Sequence changes in a nanobody modelled against a dioxygenase beta subunit

The target was the aromatic-ring-hydroxylating dioxygenase beta subunit from Frankiaceae.

Target sequence: MTAGEVGLADQFAIHMTLARYCHRCDDADFEGLVALFTADAVFTYGNRSAHGSAELLAFFRDTQSRPEQRGKHLTVNEVYEPDGDRGDRVLAASDFVFLRFASGRLVPAIAGRYHDQFVRVDGEWRIARREVLTLEAFG

Starting nanobody (numbered sequentially, not by an antibody scheme): EVQLVESGGGVVQPGGSLRLSCVASRIDLSYYWMAWYRQTPGNQRDWLATIFRDGSATYADSVKGRFTVSRDNAKNTVYLQMNSLRPEDTALYYCRDFFKSYWGQGTLVTVSS

Structure prediction before any mutation:
């Protein structure tokens, strides 16, 4: 693996994981959502962080359980870069928009960027790190 | 224009040490994951180390235990401390911002007796 490329099959598999994240989060399938992460994954959102499966599950339940907390996640504009020299890690940057109903209208409630590290575990790409950088964080 | 400027390269004897710096302008490194690479003539750039925002890092086997990456977000700078240098470490050393795909111009390290 060179510094410039991630193989096309890996890019597609990671893209599918990103899409499943959106679906599982929106559907409140939090156990399925956590399964997309490594067991020791680190998740950050502003000054909050979750380390490992149990904290991730608690975070998602705290922030997404009630119907008014949920909406539609869209992840787009993915860029993938190799991490390391063994082909077992990929860094990704993507944009996201979270849409929610407010007063009968579908509105973009949050927008920002994900900075992700994916690692290959038993032939599957799982999220080892996700940093959520909201639009307000960039100013 | 975003710029990454490496410095600290030079000539050193085998077994010596150098500390490389990578200073950024027009980008706030505290939001980004950074890496060091090196390149010899005619070859692709070799990954050496990645450093995350929390200061944790990963290393290539060829440098693990000898090189240490660190960051000082207040100075908008990433460092590569290189110890126990060997002739095969002779290369042009680059820092990189993964998510903006910016590269520096490199700093030359020569390890020779």
């Amino acid at each position: 693996m060179t510094a410039g490329e991630v193989g096309l099959a890996d890019q597609f598999a990671i893209h599918m994981t990103l899409a499943r994240y959106c679906h599982r989060c929106d559907d409140a399938d939090f156990e399925g959502l956590v399964a997309l992460f490594t067991a020791d994954a680190v998740f950050t959102y502003g000054n909050r962080s979750a380390h490992g499966s149990a904290e991730l599950l608690a975070f998602f339940r705290d922030t997404q359980s009630r119907p008014e907390q949920r909406g539609k996640h869209l992840t787009v504009n993915e860029v993938y870069e190799p991490d390391g020299d063994r082909g077992d890690r990929v860094l990704a940057a993507s944009d996201f928009v979270f849409l929610r109903f407010a007063s009968g209208r579908l509105v973009p409630a949050i927008a920002g960027r994900y900075h992700d590290q994916f690692v290959r575990v038993d032939g599957e790409w799982r999220i080892a790190r996700r940093e959520v950088l909201t639009l307000e964080a960039f100013g | 224009e975003v710029q990454l400027v490496e410095s600290g390269g030079g000539v050193v004897q085998p077994g010596g040490s150098l500390r490389l710096s990578c200073v950024a302008s027009r980008i706030d490194l505290s939001y980004y994951w950074m890496a060091w690479y090196r390149q010899t003539p005619g070859n692709q750039r070799d990954w050496l180390a990645t450093i995350f925002r929390d200061g944790s890092a990963t290393y290539a086997d060829s440098v693990k235990g000898r090189f240490t990456v660190s960051r000082d977000n207040a100075k908008n700078t990433v460092y590569l401390q290189m110890n126990s240098l060997r002739p095969e470490d002779t290369a042009l050393y680059y820092c990189r911002d993964f998510f903006k795909s910016y590269w520096g111009q490199g700093t030359l390290v020569t390890v020779s007796s």

All structures and changes in binding described here were predicted, not measured.

(1) The F52→Y/K100→E mutant's predicted affinity increased. In CDR2, F52 had only rested against target R129; tyrosine kept that contact, packed against target Q117 and hydrogen-bonded to target D83 and Q117. In CDR3, glutamate removed a positive charge near target R113, though it made little contact itself. The binder's F99 backbone also gained a hydrogen bond to target E81. Either change could have helped, and both entered the parent sequence.

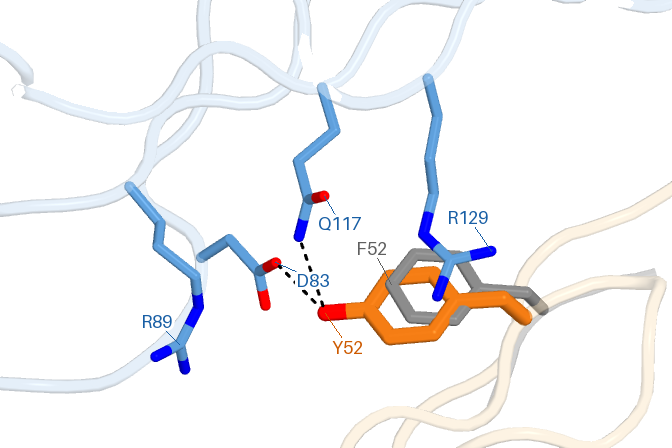
F52→Y with target D83, R89, Q117 and R129, showing the old side chain in gray, the new one in orange and target residues in blue. In every panel, a dashed line is a polar contact in that particular model; a bond that most other predictions lack is treated as absent in the text.

(2) Y52→L/R53→K was predicted to bind far more weakly than the parent sequence, and the complex could not be modelled reliably. Leucine lacked the ring and hydroxyl with which Y52 had engaged target D83, Q117 and R129. Lysine kept the charge of R53, which had paired with target E131, so losing tyrosine seemed the likelier cause.

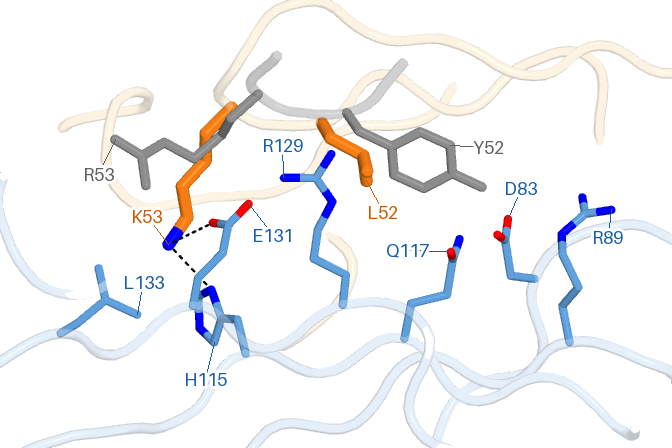
Y52→L/R53→K with nearby target residues, including D83, Q117, R129 and E131.

(3) W33→L lowered predicted affinity sharply and left no dependable binding orientation. This CDR1 tryptophan had lain across target strand residues L91, H115, D116, Q117, R129 and E131, hydrogen-bonding to the last. Leucine presumably covered too little of that surface, and its side chain could not donate a hydrogen bond.

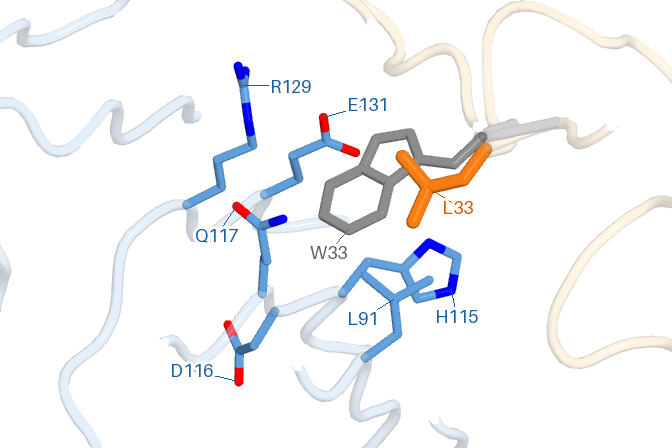
W33→L with target L91, H115, D116, Q117, R129 and E131.

(4) For W33→Y/Y52→K, computed affinity fell far below that of the parent sequence, and the binder's placement was uncertain. Tyrosine offered a smaller ring to the surface W33 had covered, while lysine would have brought a positive charge beside target R129. Their effects could not be separated.

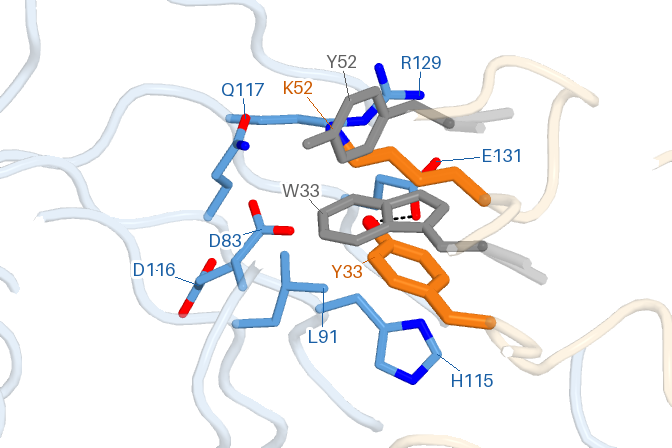
W33→Y/Y52→K with target residues including D83, L91, H115, R129 and E131.

(5) With the parent sequence as baseline, Y52→T/D54→Y greatly reduced predicted affinity, and no credible complex emerged. Threonine was probably too short to replace the hydrogen bonds of Y52, and the neighboring CDR2 change removed the salt bridge from D54 to target R129. Two partners of that arginine were thus altered at once.

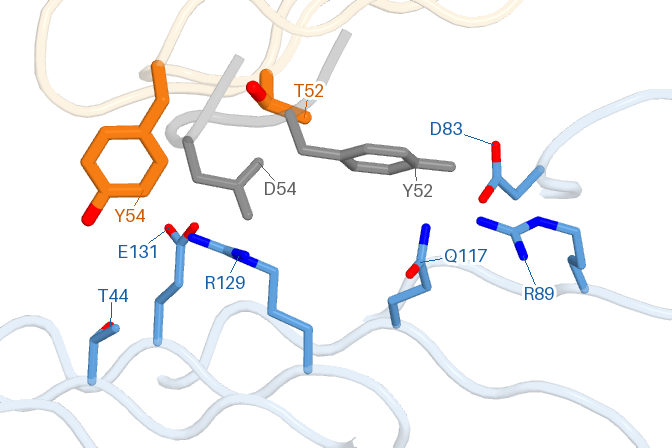
Y52→T/D54→Y with target residues including D83, Q117 and R129.

(6) S56→D/E100→R made no clear difference to predicted binding. In CDR2, aspartate turned a hydrogen bond with target R129 into a salt bridge. R100 found no stable partner, and binder T58 lost its packing on target R89, while the F99 backbone lost its bond to target E81. Gains and losses may have cancelled, and neither change was kept.

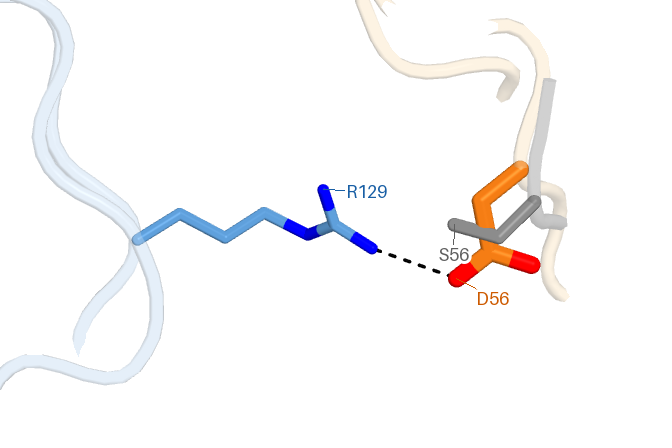
S56→D with target R129.

(7) The S56→D/T58→N mutant's predicted affinity rose. D56 again formed a salt bridge with target R129, this time with binder E100 retained. In CDR2, N58 still packed against target R89 but lacked the hydrogen bond of T58, and binder F98 gained contact with target E81. A second carboxylate beside R129 was a plausible benefit, although it was not tested alone. This mutant became the parent sequence.

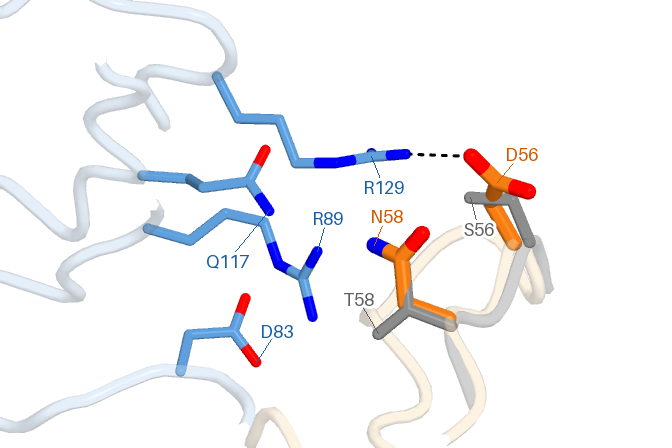
S56→D/T58→N with target D83, R89, Q117 and R129.

(8) R53→H/S101→D was expected to bind about as strongly as the parent sequence. Histidine gave up the salt bridge to target E131 but still packed there and hydrogen-bonded to target T44. In CDR3, D101 placed a negative charge near target E81, which serine had only grazed. The outcome suggested that the R53 salt bridge was dispensable. Neither change was adopted.

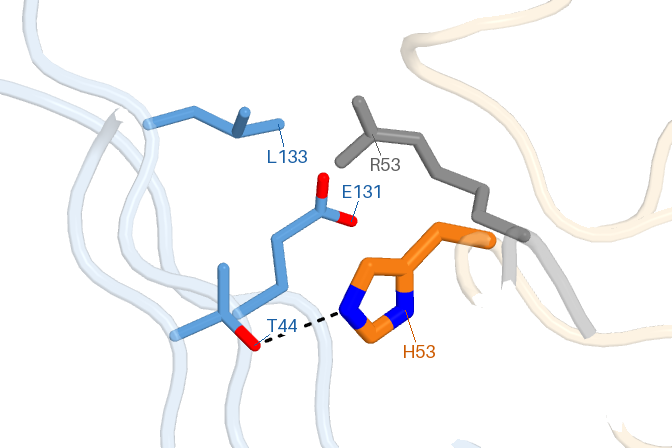
R53→H with target T44, E131 and L133.

(9) Relative to the parent sequence, Y52→F/D56→S lowered modelled affinity substantially. Phenylalanine still packed against target Q117 and R129 but could not hydrogen-bond to D83 or Q117, and serine reduced the R129 salt bridge to a hydrogen bond. Binder F98 and F99 also lost contacts with target E81. Together, the two reversions suggested that CDR2 benefited from polar pairing as well as ring packing.

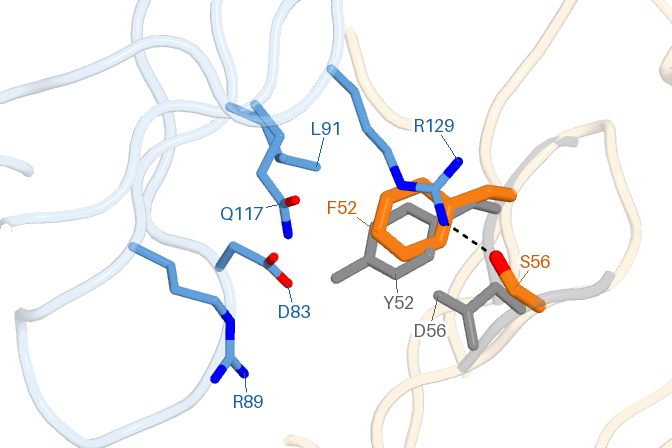
Y52→F/D56→S with target D83, R89, L91, Q117 and R129.

(10) For R96→Y, predicted affinity increased over the parent sequence. This CDR3 arginine had formed a salt bridge with target E81. Tyrosine hydrogen-bonded to E81 instead, packed against it and against T2 and A3 at the target's N-terminus, and hydrogen-bonded to the A3 backbone. Engaging both the strand and the terminus apparently outweighed the lost charge pair. This single change was carried forward.

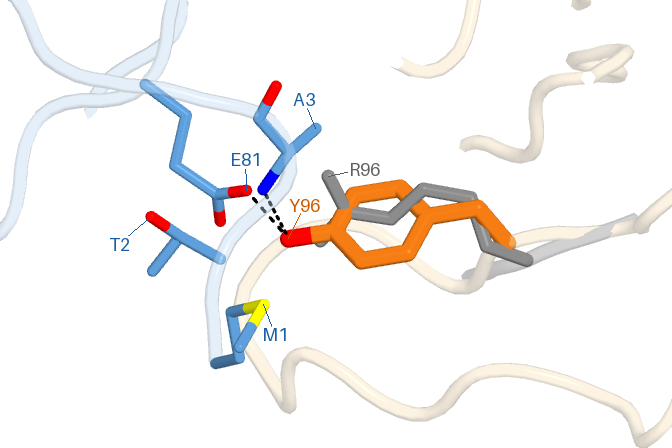
R96→Y with target M1, T2, A3 and E81.

(11) Against the new parent sequence, Y31→W/F99→Y caused a large drop in predicted affinity. In CDR1, W31 packed against target L133, but the backbone hydrogen bond from position 31 to target H115 disappeared, as did the packing of binder Y32 there. In CDR3, Y99 kept the contacts of F99 with target L91, A92, A93 and H115. Its hydroxyl may have suited that largely nonpolar patch poorly, but the contacts did not settle the cause.

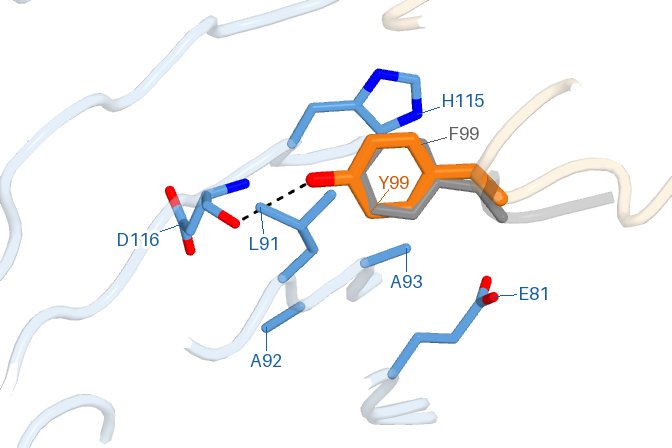
F99→Y with target E81, L91, A92, A93, H115 and D116.

(12) Y31→D/Y96→L was much worse for predicted binding. D31 scarcely reached target H115, and binder Y32 again lost its packing there. Leucine made no lasting contact where Y96 had joined target T2, A3 and E81. This fitted a preference for a long, hydrogen-bonding ring at position 96, although the CDR1 change may have contributed.

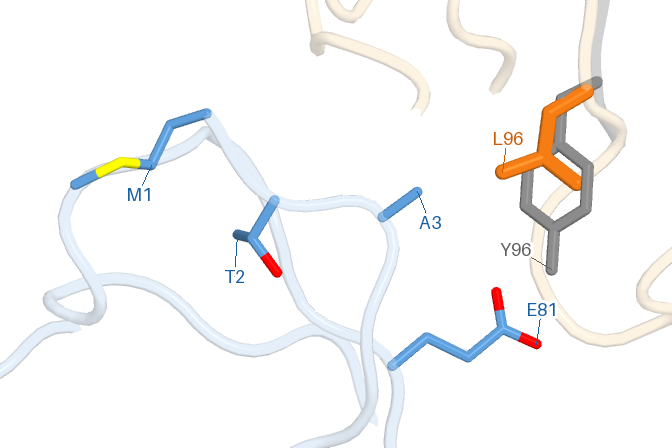
Y96→L with target M1, T2, A3 and E81.

(13) The Y32→R/R53→P mutant's computed affinity increased. Neither new residue held a steady target contact, so the CDR1 packing on target H115 and the CDR2 salt bridge to target E131 were lost. The backbone hydrogen bonds of binder Y31 and F99 also disappeared. The contacts did not explain the gain, though proline might have stiffened CDR2 favorably. Both changes joined the parent sequence.

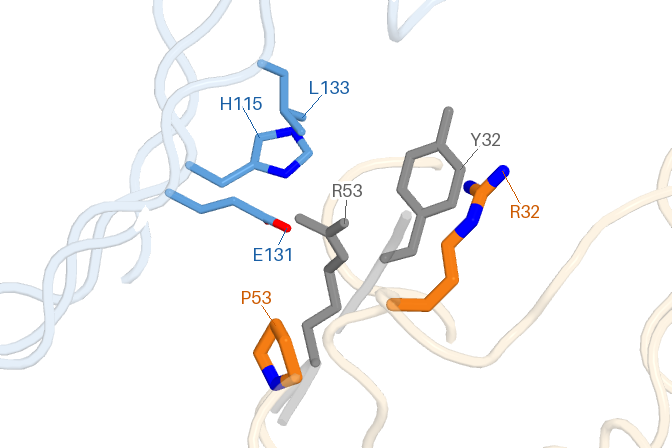
Y32→R/R53→P with target H115, E131 and L133.

(14) W33→A/P53→K was predicted to bind much more weakly than the parent sequence. Alanine touched only target L91, giving up the broad coverage of W33 and its hydrogen bond to target E131. Lysine restored a salt bridge to E131, but this did not rescue the mutant. As with leucine and tyrosine, a smaller side chain at position 33 probably left too much surface uncovered.

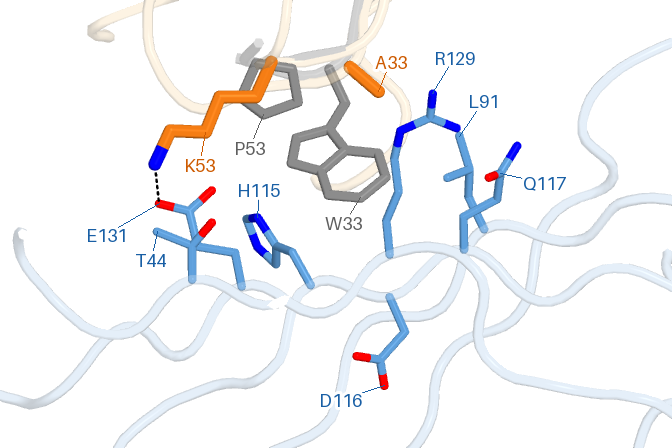
W33→A/P53→K with target residues including L91, H115, Q117, R129 and E131.

(15) N58→S/F99→L lowered predicted affinity relative to the parent sequence. The shorter serine made little contact with target R89. Leucine touched the same target residues as F99 (L91, A92, A93 and H115), perhaps less snugly, and binder S101 gained a hydrogen bond to target E81. The loss could not be assigned to one change, and neither was kept.

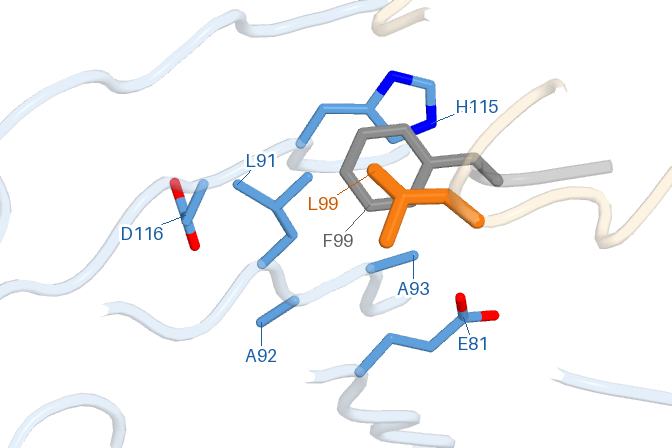
F99→L with target E81, L91, A92, A93, H115 and D116.

The best design was mutant 13, which carried Y32→R/F52→Y/R53→P/S56→D/T58→N/R96→Y/K100→E. Its interface was modelled with confidence, and its predicted binding was far stronger than that of the starting nanobody.

Final sequence: EVQLVESGGGVVQPGGSLRLSCVASRIDLSYRWMAWYRQTPGNQRDWLATIYPDGDANYADSVKGRFTVSRDNAKNTVYLQMNSLRPEDTALYYCYDFFESYWGQGTLVTVSS

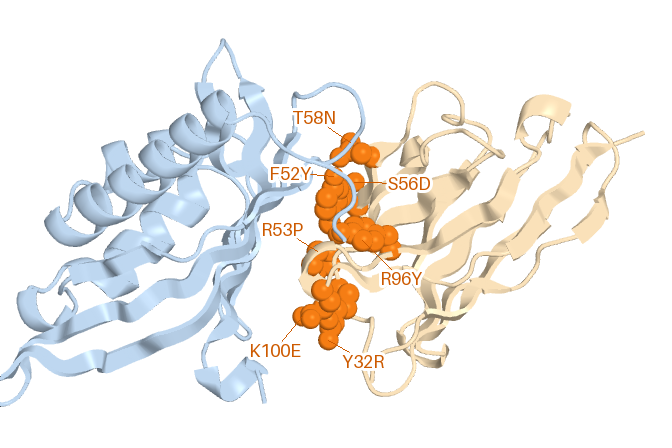
The final complex, with the target in pale blue, the binder in pale orange and side chains differing from the start as orange spheres.

Overall, the predictions favored aromatic side chains on this target's strands, bordered by matched polar groups. Binder W33 covered the surface around target L91, H115 and Q117 and hydrogen-bonded to E131. Phenylalanine was preferred at binder position 99, over target L91, A92 and A93, although its replacements were never tested alone. Tyrosine suited position 52, linking target D83 and Q117, and position 96, linking target E81 to the N-terminus. Acidic side chains at binder positions 54 and 56 complemented target R129. Binder N58 packed against target R89, while framework W47, D61 and W103 contacted the target's loops.

The predictions argued against shrinking W33, removing the ring or hydroxyl of Y52, or giving up Y96 or the acids around target R129, though most of this evidence came from paired changes. Salt bridges to target E81 and E131 appeared unnecessary, as the design with the best predicted binding had neither.